# Designing a minibinder for a LysR family regulator

The target is a LysR family transcriptional regulator from Pseudomonadota, possibly a single domain of it.

Target sequence: MDASAPLTAVVAFVHVAEHASFTRAADALGVSTSALSQSVRALEARMGVRLLQRTTRRVGLTEHGARFLLRVRGGLDQIDQAFAELDSARSVPA

Starting binder: SDDDDEEILLYMAFLLYMLTRIFRKVAKFRRKKIRRKLLKAIAKILKKALKKLKKMLKKYPKGSKAARRIRKQYRQIKRLYNKVMKALG

The two are predicted to dock like this:
């Protein structure tokens, strides 16, 4: 179907993790809470691991979730650095 | 249907998040020709997203929850689009 579906779920997860709230994350993204929750659940199911703890009144990270968030943030930083490196390479005379 | 539209809104949220990050880096490129080419590409993607959201909005009653969500994304994407166009000069 949509090749970007896993990536949209990753961004959904990042927002839920950063807000510690499905409601606040859904509001920030302009989507329904049910759609956001379903997207994260689909990601967890696809990967076979839980990323979020939804025990009662709190949304928190599992150990897998914390490591995954760190890796995703690191990957985004690497993309940022790639753009910076490309810009520097073109500015240096041959 | 409504489920398909929710998937589109999730994709639009992802698109906005990623293009905002890319814009922040590209806007500061010192090489003007490359910077302008990339900014134009970003603007084209954002313009397509705005057109899609405007079409989707017509499907829903004014004041519905779906219409409010679509308008929120439209405003967010429009804001980035305006910043990109300003950076293009």

Every structure and binding effect described here is a computed prediction, not a measurement.

## Round 1

Do the binder mutations E6->Y and I34->Y reduce affinity for the target?

Result: Yes, predicted affinity falls, so the starting design remains the template. E6, in helix 1, hydrogen-bonds to target S32 and touches A35, while I34, in helix 2, has no steady contact. The variant has no reliable placement, so neither tyrosine can be singled out.

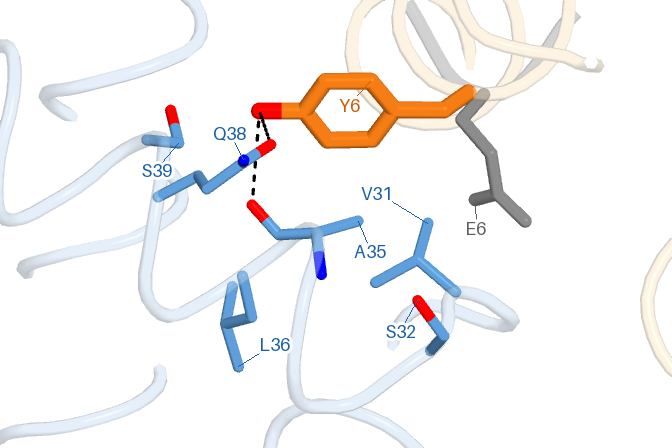
E6->Y near target V31, S32 and A35, with the old side chain gray, the new one orange and target residues blue. Dashes in these pictures mark polar contacts in a single prediction; the text goes by what most predictions agree on, which may be fewer bonds.

## Round 2

After F14->H and K72->R, does binding go down?

Result: Yes, predicted binding drops. F14 lies against target L7, T8 and V11, a largely nonpolar patch that may suit histidine poorly. K72, in helix 3, hydrogen-bonds to the backbone of target D27. The variant's contacts are uncertain, and either mutation could be responsible.

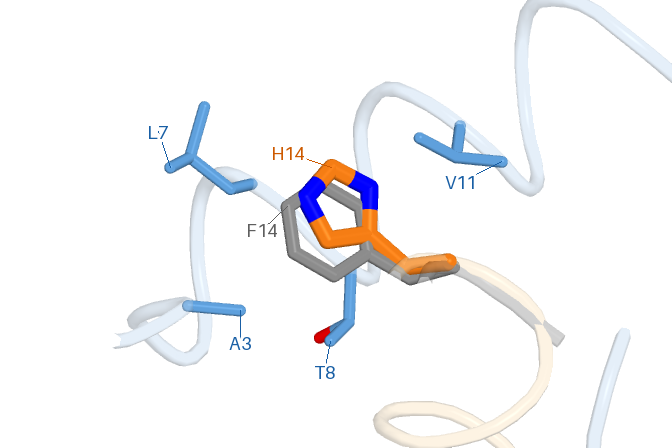
F14->H beside target L7, T8 and V11.

## Round 3

Would F29->Y and R69->L disrupt binding?

Result: Yes, binding is predicted to suffer. Loop residue F29 rests on target F83 and D87, and R69 lies along target G30, V31 and S32. The pair adds a hydroxyl and removes a charge, but no trustworthy pose shows which matters.

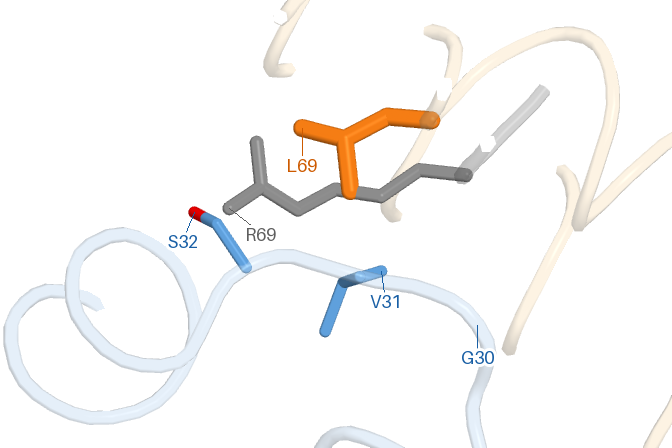
R69->L beside target G30, V31 and S32.

## Round 4

Do E6->T and R31->A reduce affinity?

Result: Yes, computed affinity declines, and the placement is unclear. Alanine removes a positive charge near target R90, which could help, but also shortens a side chain that touches it. Threonine may be too short to reach target S32.

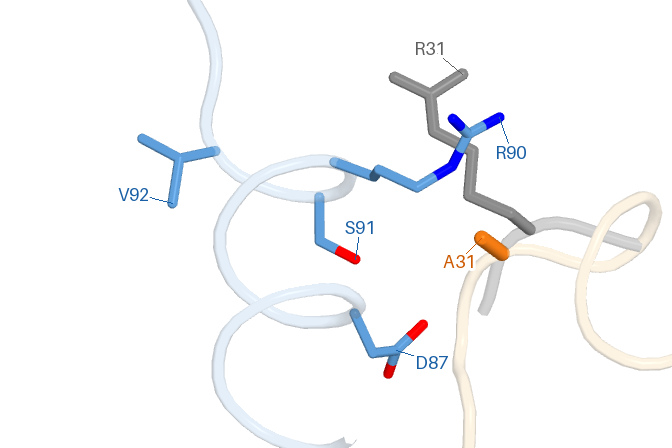
R31->A near target D87 and R90.

## Round 5

With R31->N and L38->M, does binding weaken?

Result: No, predicted binding stays about level, and the template is kept. N31 gives up arginine's like-charge contact with target R90 and hydrogen-bonds through its backbone to target D87. M38 reaches target F83, whereas L38 has no steady partner. These favorable-looking changes bring no net gain.

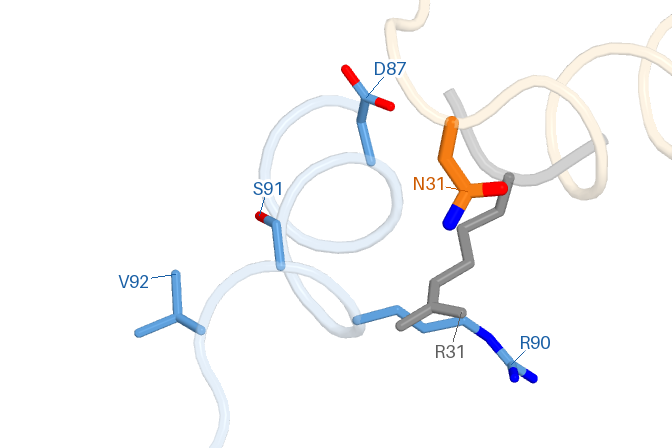
R31->N near target D87 and R90.

## Round 6

Would E6->H and Y11->N disrupt binding?

Result: Yes, modelled binding is poorer, with no dependable pose. Histidine replaces the carboxylate bonded to target S32, and asparagine replaces the ring covering target S4 and T8. Either loss might loosen this end of helix 1.

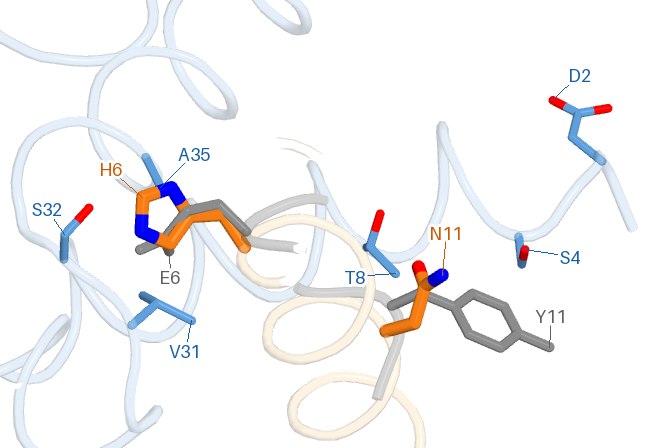
E6->H and Y11->N near target S4, T8, S32 and A35.

## Round 7

Do Y17->K and R69->F reduce affinity?

Result: Yes, expected affinity is lower, and the new contacts are unresolved. Y17 spans target V11, H15 and L76, where a flexible, charged lysine is probably a poor substitute for a ring. F69 also removes the charge beside the target's G30–S32 loop.

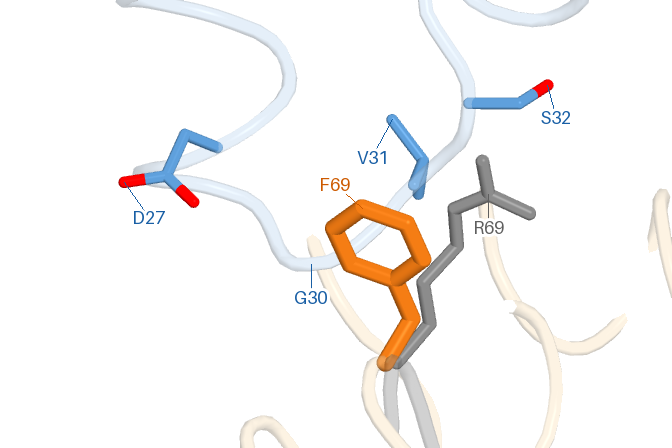
R69->F, laid onto the template's pose, near target G30, V31 and S32.

## Round 8

After F29->Y alone, does binding go down?

Result: Yes, it is predicted to fall. The only addition is a hydroxyl on the ring that meets target F83 and D87. Without a settled pose, the contacts cannot explain why this template tolerates it poorly.

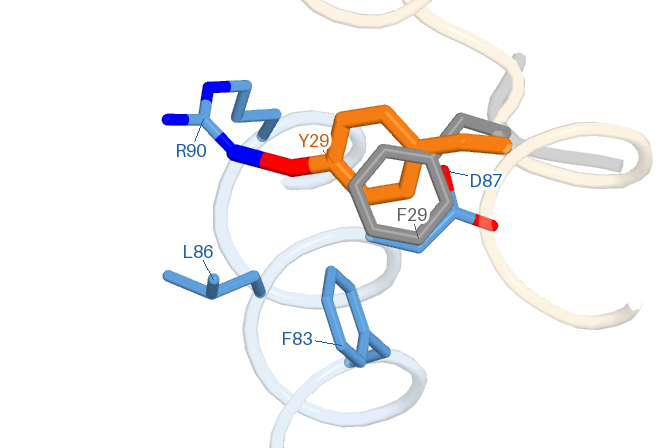
F29->Y beside target F83, L86 and D87.

## Round 9

Would F14->W and R21->L disrupt binding?

Result: Yes, predicted binding worsens. R21 forms salt bridges with target D77 and D80, which leucine cannot do, and tryptophan may crowd target L7, T8 and V11. Both explanations are tentative because the variant cannot be placed reliably.

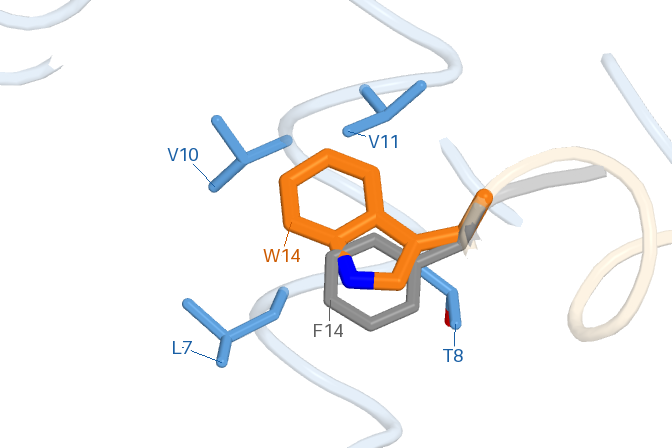
F14->W, laid onto the template's pose, near target L7, T8 and V11.

## Round 10

Do E6->L and I22->E reduce affinity?

Result: Yes, modelled affinity drops, and the pose is uncertain. Leucine's side chain cannot hydrogen-bond to target S32, and glutamate puts a charge where I22 meets the target's F83 ring. Every E6 replacement so far fares worse, but always alongside another mutation.

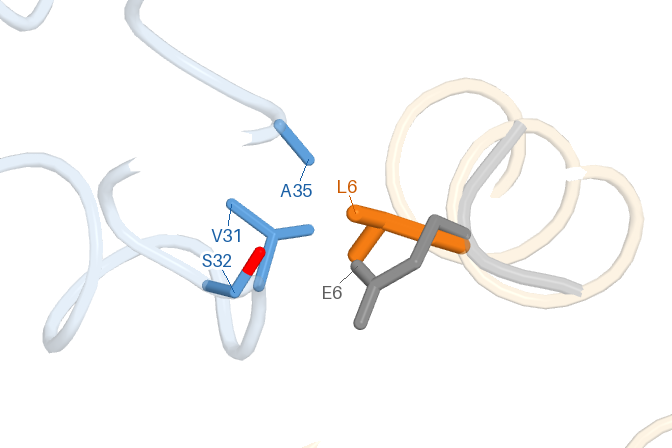
E6->L, laid onto the template's pose, near target V31, S32 and A35.

## Round 11

With K25->Q and F29->Y, does binding weaken?

Result: No, predicted binding rises, and this variant becomes the template. K25 touches only target D80, whereas Q25 also reaches F83 and A84. Y29 keeps its contacts with target F83 and D87 and adds a hydrogen bond to the F83 backbone. Since F29->Y alone fares worse, the gain appears to need Q25, perhaps because it helps seat the tyrosine. Q25 alone is untested.

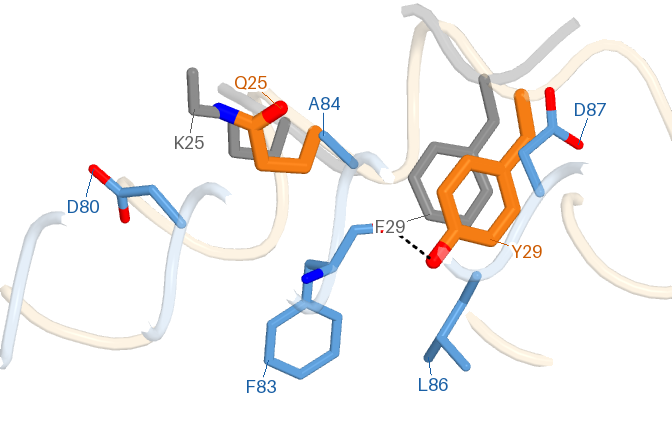
K25->Q and F29->Y near target D80, F83, A84 and D87.

## Round 12

Would L10->A disrupt binding?

Result: Yes, the predicted loss is large, and no convincing pose remains. L10, in helix 1, nestles against target V31 and A35. Alanine is probably too small to fill that nonpolar space.

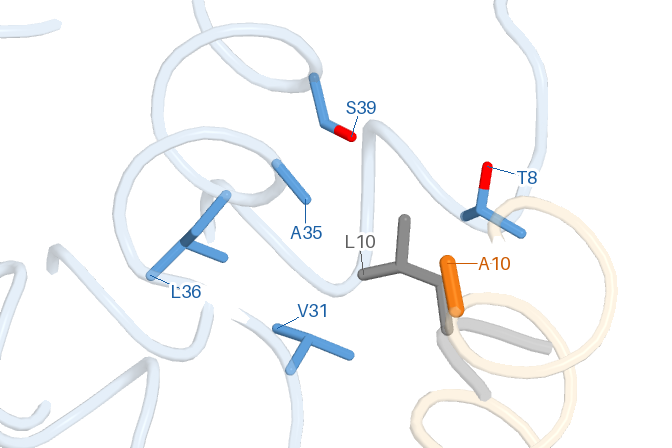
L10->A near target V31, A35 and L36.

## Round 13

Does L38->M reduce affinity?

Result: Yes, computed affinity falls sharply. L38 has no steady target contact and the variant's placement is unreliable, so contacts offer no explanation. The same mutation, paired with R31->N on the earlier template, makes little difference, which suggests its effect depends on context.

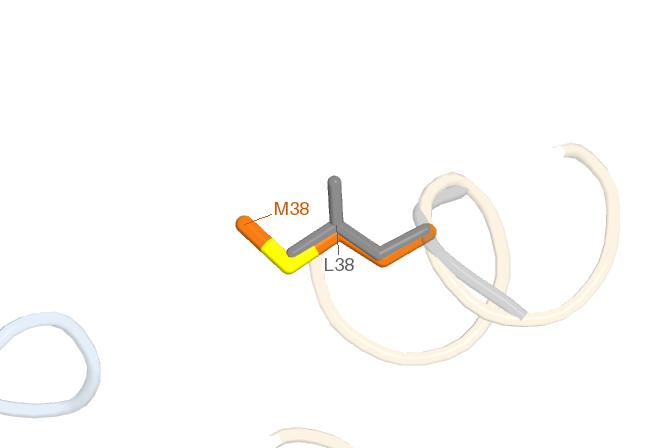
L38->M, laid onto the template's pose, with no target residue close enough to draw.

## Round 14

After R69->L alone, does binding go down?

Result: Yes, predicted binding declines. Leucine touches the same target residues as arginine, G30, V31 and S32, so no missing contact accounts for it. Arginine's length or charge may better suit this exposed loop, consistent with the earlier pairs containing L69 or F69.

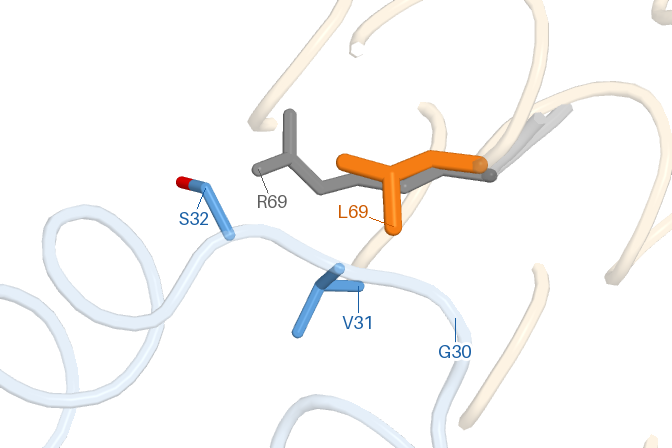
R69->L against target G30, V31 and S32.

## Round 15

Would R31->N and I34->L disrupt binding?

Result: No, they greatly enhance predicted binding, and both enter the template. N31 keeps the hydrogen bond from its own backbone to target D87, though it loses arginine's bond to the D87 backbone. L34 reaches target R90, while I34 has no steady contact. Leucine's different branching may extend the interface, and removing a positive charge near R90 may help, but neither mutation is tested alone.

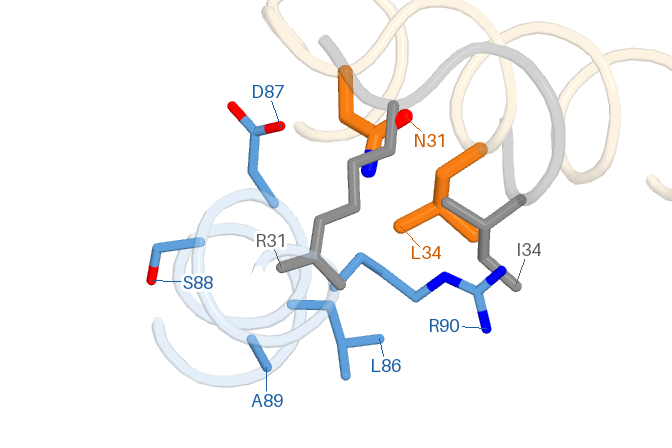
R31->N and I34->L near target L86, D87 and R90.

## Round 16

Does K72->Y reduce affinity?

Result: No, it raises predicted affinity and joins the template. K72 forms a salt bridge and a hydrogen bond with target D27 and touches A28. Y72 instead lies against target A28 and G30 and hydrogen-bonds to the A28 backbone.

Elsewhere, binder Q73 gains a bond to the target G30 backbone, Q76 loses its bond to target A28, and L10 loses touch with target L36. A broad ring over these small residues seems to be worth more than the salt bridge.

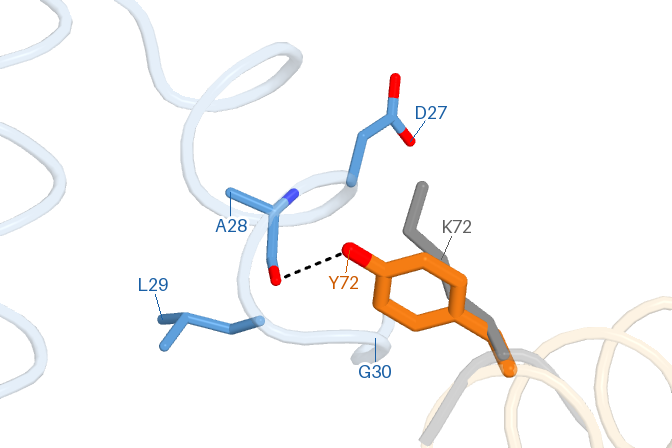
K72->Y beside target D27, A28, L29 and G30.

## Round 17

With M18->F and I22->L, does binding weaken?

Result: Yes, modelled binding goes down, so the template stands. M18 fits against target L76 and I79, but F18 only grazes I79 and F83. L22 preserves isoleucine's contact with target F83, while binder L34 loses the contact it has in this template with target L86. The rigid ring may fit less well than flexible methionine, although L22 could contribute.

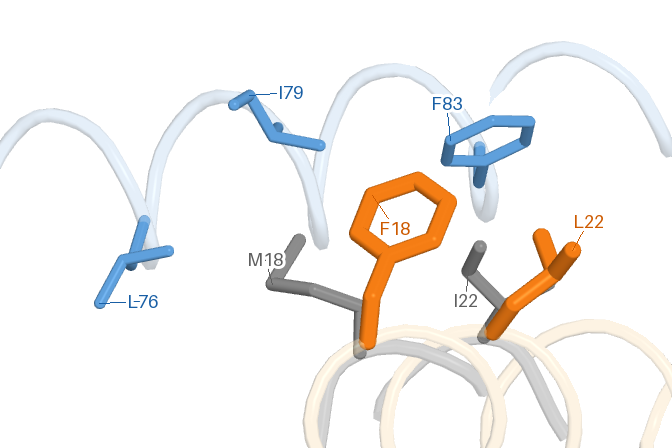
M18->F and I22->L near target L76, I79 and F83.

## What this target wants

The best design carries K25->Q, F29->Y, R31->N, I34->L and K72->Y. It has a confidently modelled interface and is predicted to bind far better than the start.

Final binder: SDDDDEEILLYMAFLLYMLTRIFRQVAKYRNKKLRRKLLKAIAKILKKALKKLKKMLKKYPKGSKAARRIRYQYRQIKRLYNKVMKALG

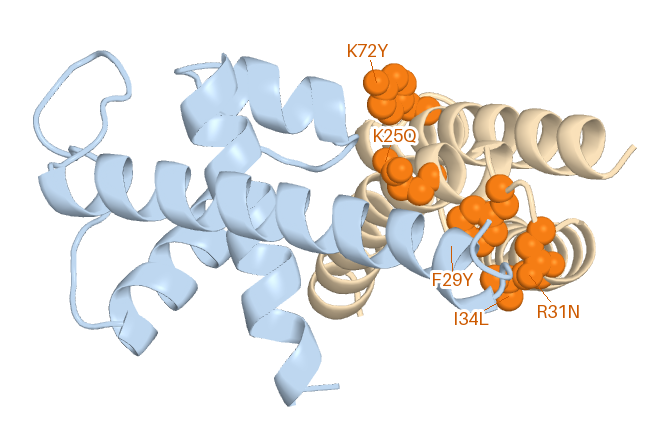
The final complex, with the target pale blue, the binder pale orange and side chains that differ from the start as orange spheres.

The predictions favor a largely nonpolar face on binder helix 1: L10 against target V31 and A35, F14 and Y17 around target V11, M18 against target L76 and I79, and I22 against target F83. Alongside it, binder E6 hydrogen-bonds to target S32, and R21 pairs with target D77 and D80. Of these binder positions, only L10 is tested alone.

Near target F83–R90, the predictions favor two binder pairs: neutral, polar Q25 with aromatic Y29, and uncharged N31 with aliphatic L34. Around target A28–S32, they favor long, charged R69 and a tyrosine at 72, with Q73 bonding to the target's backbone.

They argue against shrinking binder L10, putting leucine at 69, or introducing Y29 or M38 alone. Less directly, they discourage replacing E6, removing R21's charge, or altering the fit at 14, 17, 18 and 22.